Student: The target is the LSM domain protein from Eubacteriales.

Its sequence: MVNIWDFANSSIVKLRTIEGNEYKGKVVCVDDAEEDEEVTEDSITIDVKGKYIGFNQSEIEIIEEVK

The starting nanobody: QVQLQESGGGLVQAGGSLRLSCAASGNIFRIKMRGWYRQAPGKERELVASIMRGGYTNYADSVKGRFTISRDNAKNTVYLQMNSLKPEDTAVYYCAALERLRRYFSPSDENAYVYWGQGTQVTVSS

The predicted pose of the binder on its target:
């Protein structure tokens, strides 16, 4: 079971979504779910070549630190 | 809801330094990222630097190594230290803030920022 908070202090991660899409990037932040918004899960945001991409905890099949 | 107030602009000789401040007030705990943009006459507004609540920073290539973005959490203020200023840095500098991270965005996407300051003029003479 993957907990994205384990990666809050990581520099670079590799991430595969449950749909099979793969990404590699620098960890920007890990955020709590917000009650009054569409976002109902904790999320991790990574910087992929200047684009910030957010992933909900439930979207992530695999995440691992690079180096 | 959130007000942003820039200060610290002015006239400076090439090679000089300035520090801009962006004080935030109001419902500020929802702010996830702040950025500095600039717009020179006849040019499009461009990202200079951004800083996430957690400290992750980003810089435009044209200012990397010369400018430093930082924040003082106690004062709810973000700073832009501008060193080794060049005439091409002459512009109105704007502070902007973003409350909500979208699934896909770039720090340089102006449309993502919800709050904007009124701008402060920086003029670098040769």
């Amino acid at each position: 079971m993957v907990n994205i908070w384990d990666f809050a202090n990581s520099s670079i991660v590799k991430l595969r979504t449950i749909e099979g899409n793969e990404y590699k990037g620098k960890v920007v932040c890990v955020d709590d779910a917000e009650e009054d918004e569409e976002v109902t899960e904790d999320s991790i945001t990574i910087d992929v070549k200047g684009k910030y991409i957010g992933f909900n905890q439930s979207e992530i099949e695999i995440i691992e630190e690079v180096k | 809801q959130v007000q942003l107030q820039e200060s610290g602009g002015g006239l400076v000789q090439a090679g000089g330094s300035l520090r801009l401040s962006c004080a935030a007030s109001g419902n500020i705990f929802r702010i996830k990222m702040r950025g500095w943009y600039r717009q020179a006459p006849g040019k499009e507004r461009e990202l200079v630097a951004s800083i996430m609540r957690g400290g992750y920073t980003n810089y435009a290539d044209s200012v990397k190594g010369r400018f430093t973005i930082s924040r003082d959490n106690a004062k709810n203020t973000v700073y832009l230290q501008m060193n080794s200023l060049k005439p091409e840095d002459t512009a109105v500098y704007y502070c902007a803030a973003l409350e909500r991270l979208r699934r896909y965005f770039s720090p340089s996407d102006e449309n993502a920022y919800v709050y904007w300051g009124q701008g402060t003029q920086v003029t670098v003479s040769s």

Tutor: All the structures and shifts in binding here are computed, with none measured.

Student: The first trial is Y56D+P107Y. The binder's Y56, in CDR2, lies against target K26, V28, D47 and Y52 and hydrogen-bonds to D47, while its P107, in CDR3, rests on target Y52. Does the pair improve complementarity?

Tutor: No, predicted binding worsens. The variant cannot be placed reliably, so its contacts are unknown. An aspartate near target D47 may be repelled, but either change could be responsible.

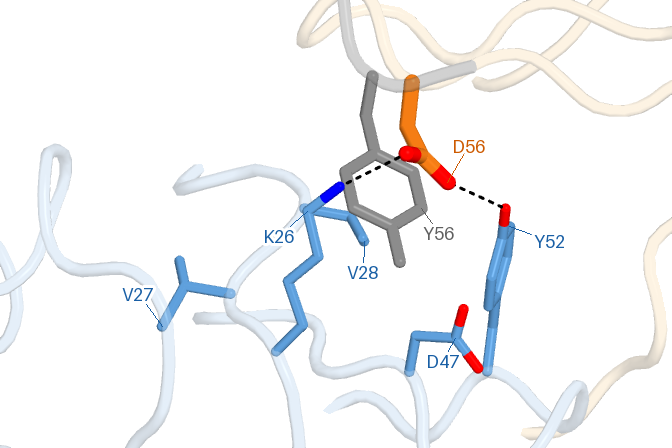
Y56D beside target K26, V28, D47 and Y52, with the old side chain gray, the new one orange and target residues blue. Each close-up shows one of several predicted models, with close polar atoms joined by dashes; the text counts only contacts that most of the models share.

Student: In CDR3, Y104 touches target I53, and F105 meets target Y52 through packing and a backbone hydrogen bond. Is Y104F+F105M a weaker or stronger partner?

Tutor: Apparently neither, in the predictions. F104 still touches target I53, suggesting the hydroxyl is dispensable. M105 keeps the backbone bond, though both it and binder M52 stop packing against target Y52. The start remains the baseline.

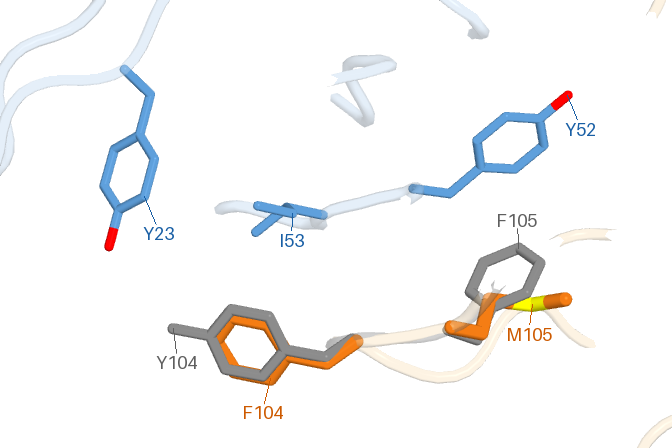
Y104F+F105M with target Y23, Y52 and I53.

Student: N58 in CDR2 grazes target Y52. Should I expect N58L to leave binding intact?

Tutor: Yes, it is predicted to stay intact. Leucine only brushes target D47, G50 and Y52, probably too lightly to matter. A salt bridge appears between binder R100 and target D36, without evident benefit.

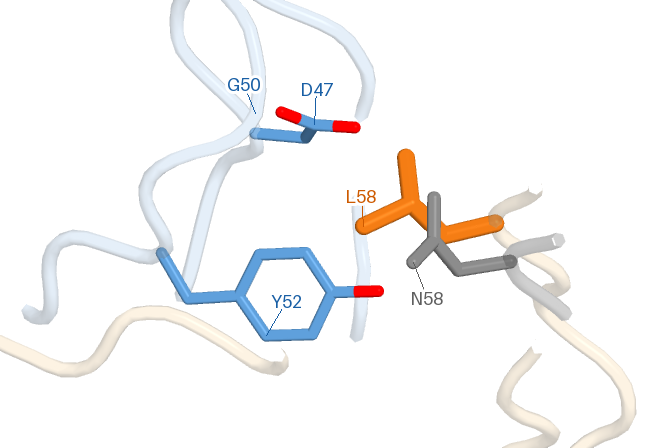
N58L with target D47, G50 and Y52.

Student: R30 in CDR1 forms a salt bridge with target D36, and binder Y56 hydrogen-bonds to target D47. Does R30V+Y56F retain less affinity than the baseline?

Tutor: Yes, it is predicted to retain less. Both polar links vanish, and F56 covers only target V28 and Y52. Either loss could matter, and new contacts from binder K32, R100 and L101 apparently fail to compensate.

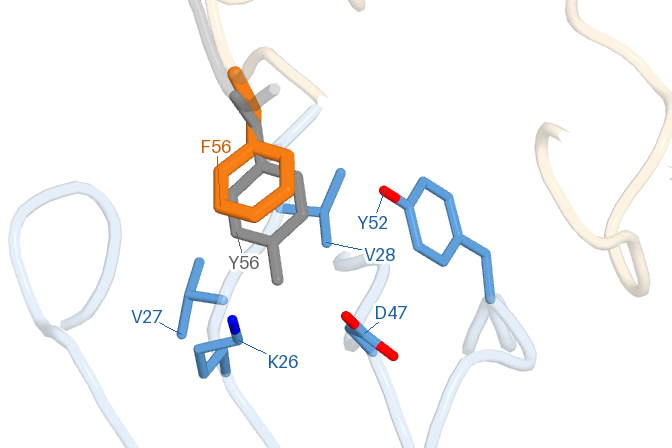
Y56F with target K26, V28, D47 and Y52.

Student: Binder Y104 leans on target I53. Does Y104E improve the fit at the interface?

Tutor: Yes, modelled binding improves. Glutamate keeps that contact, and also lies along target K51 and forms a salt bridge with it. Pairing opposite charges likely explains the gain. Y104E enters the baseline.

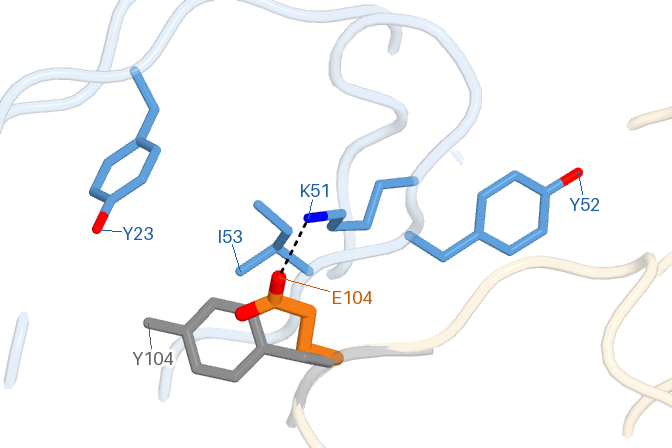
Y104E with target Y23, K51, Y52 and I53.

Student: The binder's G54, in CDR2, and A112, in CDR3, make no lasting target contact. Is G54S+A112V a weaker or stronger partner?

Tutor: Stronger, the predictions suggest, and both changes carry forward. S54 hydrogen-bonds to the backbone of target V28 and sits against C29, while V112 makes no stable contact. Serine, adding a hydroxyl where glycine has no side chain, is the likelier contributor, though it is not tested alone.

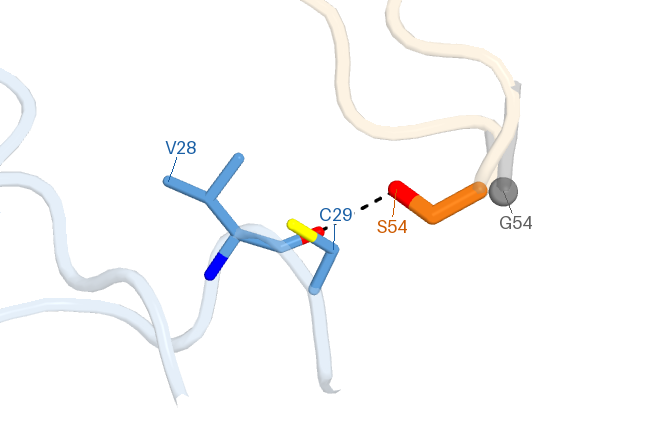
G54S with target V28 and C29.

Student: R53 in CDR2 just brushes target E35, and E99 in CDR3 has no regular partner on the target. Should I expect R53D+E99T to alter binding?

Tutor: No, expect it to stay about the same. Neither new residue engages the target, which may be why even a charge reversal is tolerated. The baseline stands.

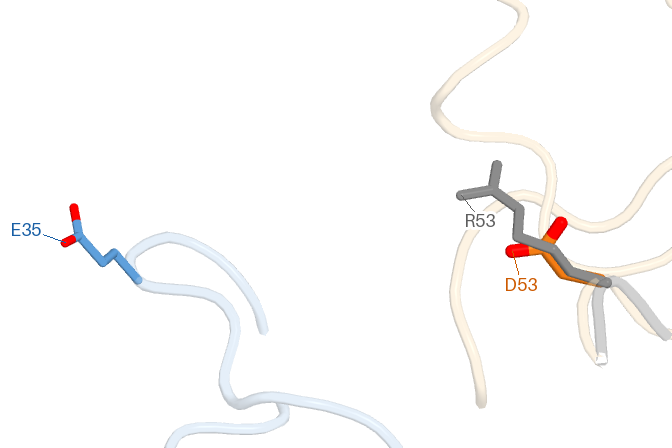
R53D with target E35.

Student: Neither R34 in CDR1 nor R102 in CDR3 holds on to the target. Does R34T+R102P retain less affinity than the baseline?

Tutor: No, it holds more in the predictions, so both changes join the baseline. The new residues make no steady contact either, leaving the gain unexplained. Proline might stiffen CDR3, or threonine might alter the loop's support, but those are guesses.

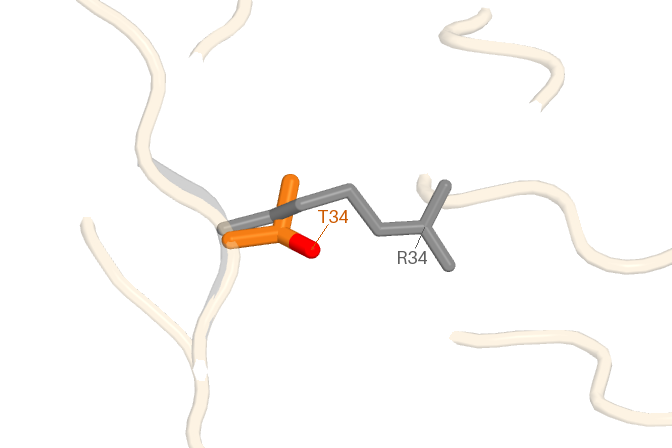
R34T, with no target residue near enough to draw.

Student: R103 in CDR3 has a backbone hydrogen bond with target G54 and a salt bridge with target E59. Does R103F improve complementarity?

Tutor: No, computed binding worsens. Phenylalanine keeps the backbone bond and settles against target G54, but cannot pair with E59. That loss probably outweighs a new salt bridge from binder R53 to target E35.

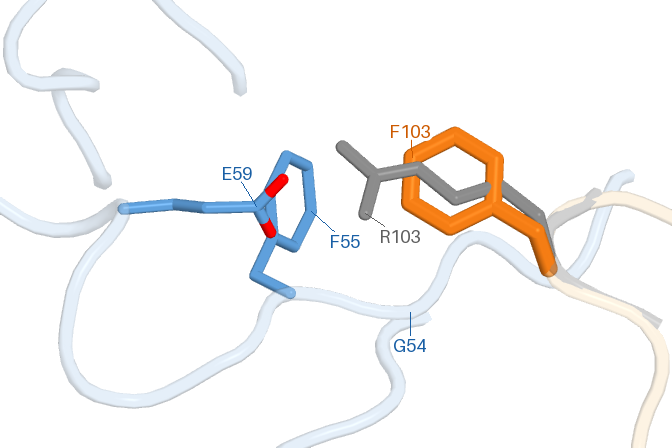
R103F with target G54, F55 and E59.

Student: In the current baseline, I28 and R30 of CDR1 both lack stable target contacts. Is I28T+R30S a weaker or stronger partner?

Tutor: Neither, as modelled. The small polar replacements find no partner. R30 has already lost its bridge to target D36, so there is presumably little to give up.

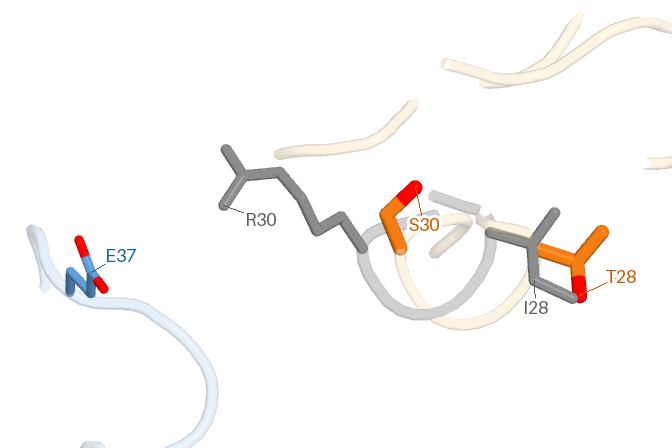
I28T+R30S with target E37.

Student: Also in CDR1, M33 skims target Y52, while R30 remains unengaged. Should I expect R30S+M33L to leave binding intact, or change it?

Tutor: Leave it intact, by the prediction. Neither S30 nor L33 touches the target consistently, so methionine's faint contact seems to contribute little.

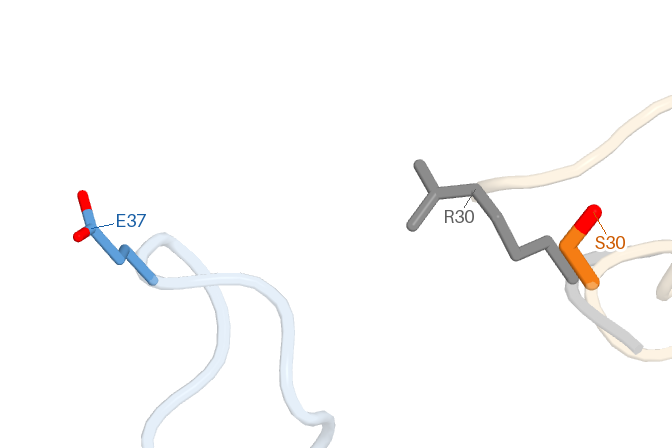
R30S with target E37.

Student: L101 in CDR3 lightly touches target C29, D31 and T45. Does L101A retain less affinity than the baseline?

Tutor: No, predicted affinity is about the same. Alanine gives up those glancing contacts, suggesting that leucine buries too little surface there to matter.

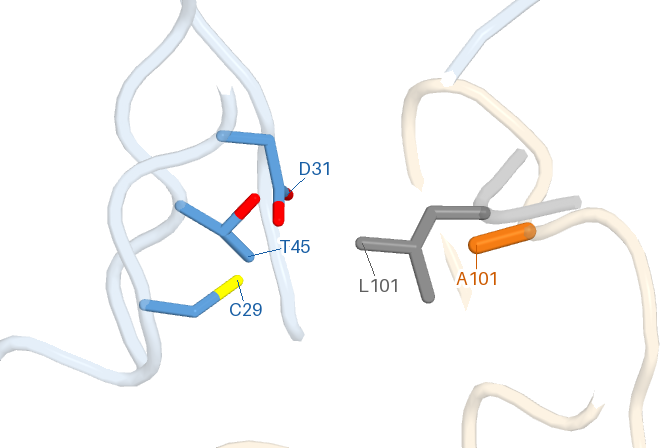
L101A with target C29, D31 and T45.

Student: Binder Y56 now spans target K26, V27, V28, D47 and Y52, and binder F105 still packs and bonds with target Y52. Does Y56M+F105L improve the fit?

Tutor: No, predicted binding is far worse, and no dependable bound arrangement emerges. Both replacements are hydrophobic, so the flat rings or the tyrosine hydroxyl may be what is missed, though the two changes cannot be separated.

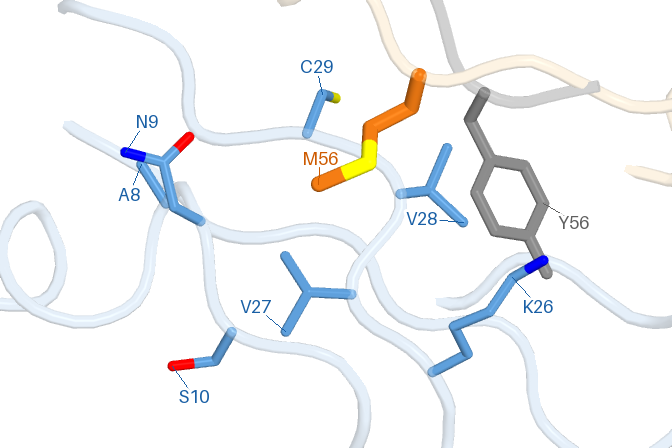
Y56M with target residues including K26, V27, V28 and C29.

Student: Y56T+S106V replaces that same tyrosine, along with a CDR3 serine that grazes target G50. Is this variant a weaker or stronger partner?

Tutor: Much weaker, it appears from the prediction. T56 reaches only target V28, touching it and hydrogen-bonding to its backbone. V106 meets target K51, while binder M52 loses target Y52. Threonine is probably too short to cover the tyrosine's patch, although valine may share the blame.

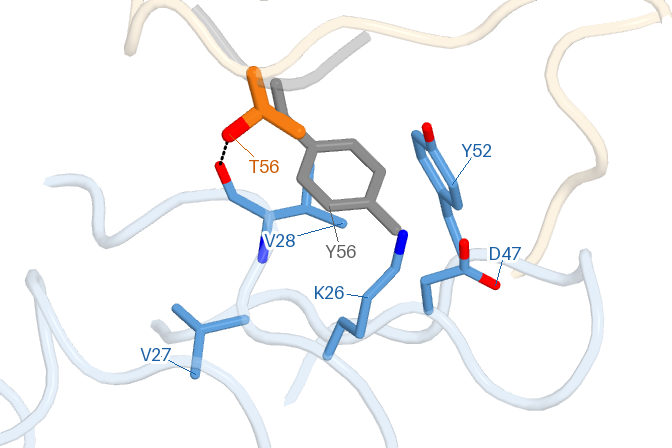
Y56T with target K26, V27, V28, D47 and Y52.

Student: In CDR3, R100 now forms a salt bridge with target E37, as E104 does with target K51. Should I expect R100Y+E104W to leave binding intact, or change it?

Tutor: Expect a change for the worse. Y100 has no stable contact, and W104 keeps only target I53. Both bridges are gone, and the earlier gain from Y104E suggests that losing the one to K51 matters.

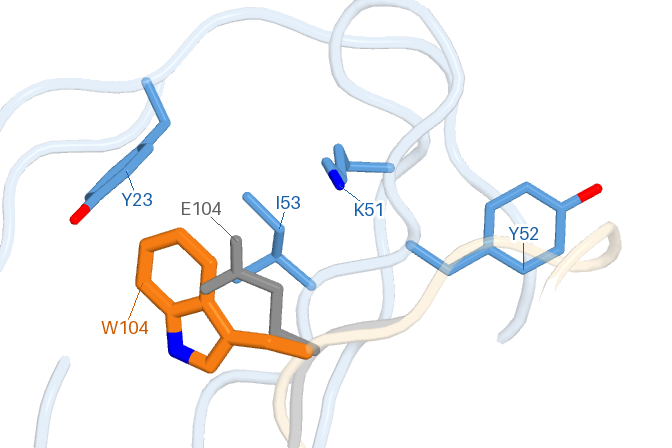
E104W with target Y23, K51, Y52 and I53.

Student: Binder I28 has no lasting hold on the target. Does I28T alone retain less affinity than the baseline?

Tutor: No, computed affinity is essentially unchanged. Threonine does not engage the target either, consistent with a position outside the interface.

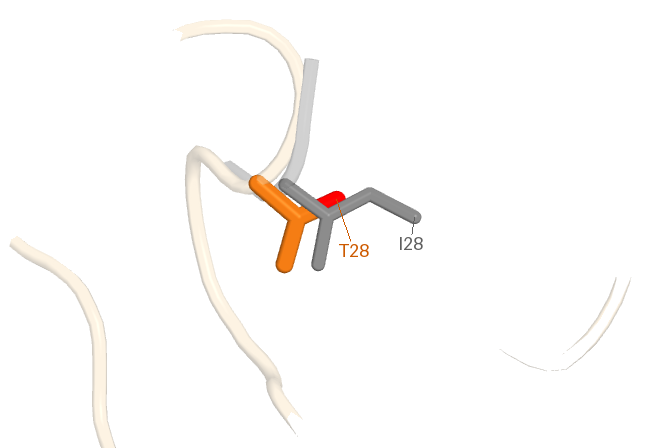
I28T, with no target residue close enough to show.

Student: Binder P107 rests against target Y52. Does P107D improve complementarity?

Tutor: No, modelled binding worsens. Aspartate still touches target Y52, but binder M52 no longer does. A rigid, nonpolar proline probably suits that aromatic ring better than a carboxylate, and may help hold the surrounding packing together.

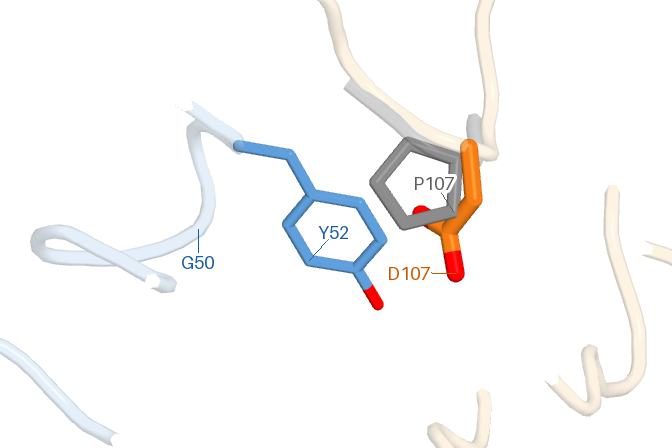
P107D with target G50 and Y52.

Student: Binder R30 has no steady partner, while binder R100 pairs with target E37. Is R30Y+R100G a weaker or stronger partner?

Tutor: Apparently neither, as predicted. Y30 lies against target E34, and G100 loses the salt bridge. Either that bridge is worth little or the new packing offsets its loss.

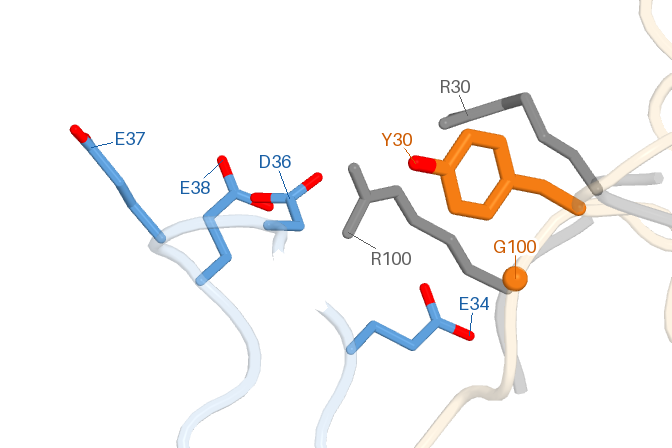
R30Y+R100G with target E34, D36, E37 and E38.

Student: Which design comes out best overall?

Tutor: The one carrying R34T+G54S+R102P+Y104E+A112V. It is predicted to bind far better than the start, with moderate confidence in the modelled interface.

Its sequence: QVQLQESGGGLVQAGGSLRLSCAASGNIFRIKMTGWYRQAPGKERELVASIMRSGYTNYADSVKGRFTISRDNAKNTVYLQMNSLKPEDTAVYYCAALERLPREFSPSDENVYVYWGQGTQVTVSS

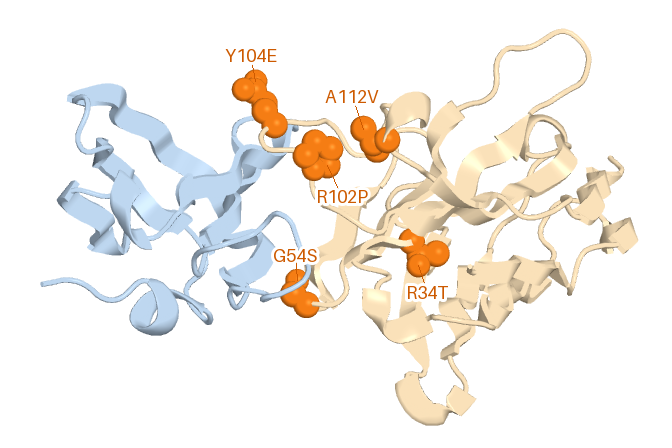
The final complex, with the target pale blue, the binder pale orange and side chains that differ from the start as orange spheres.

Student: So what does this target want from a binder?

Tutor: The predictions favor nonpolar packing around target V28 and Y52, supplied by binder M52, Y56, F105 and P107. Tyrosine seems to suit position 56 because it combines a broad ring with a hydrogen bond to target D47. Every variant replacing it fares worse, though each carries a second change.

They also favor matched charges in CDR3: arginine at 103 for target E59 and glutamate at 104 for target K51, beside the backbone bonds from binder 103 and 105. Binder K32 pairs with target E34 too, but its importance is untested. Serine at binder 54 offers a hydrogen bond to the target backbone and is favored together with V112, while T34 and P102 help as a pair for unclear reasons.

Binder positions 28, 30, 33, 53, 58, 99 and 101 look tolerant. The predictions argue against stripping the ring or hydroxyl from 56, trading the charges at 103 and 104 for aromatic bulk, and putting aspartate at 107.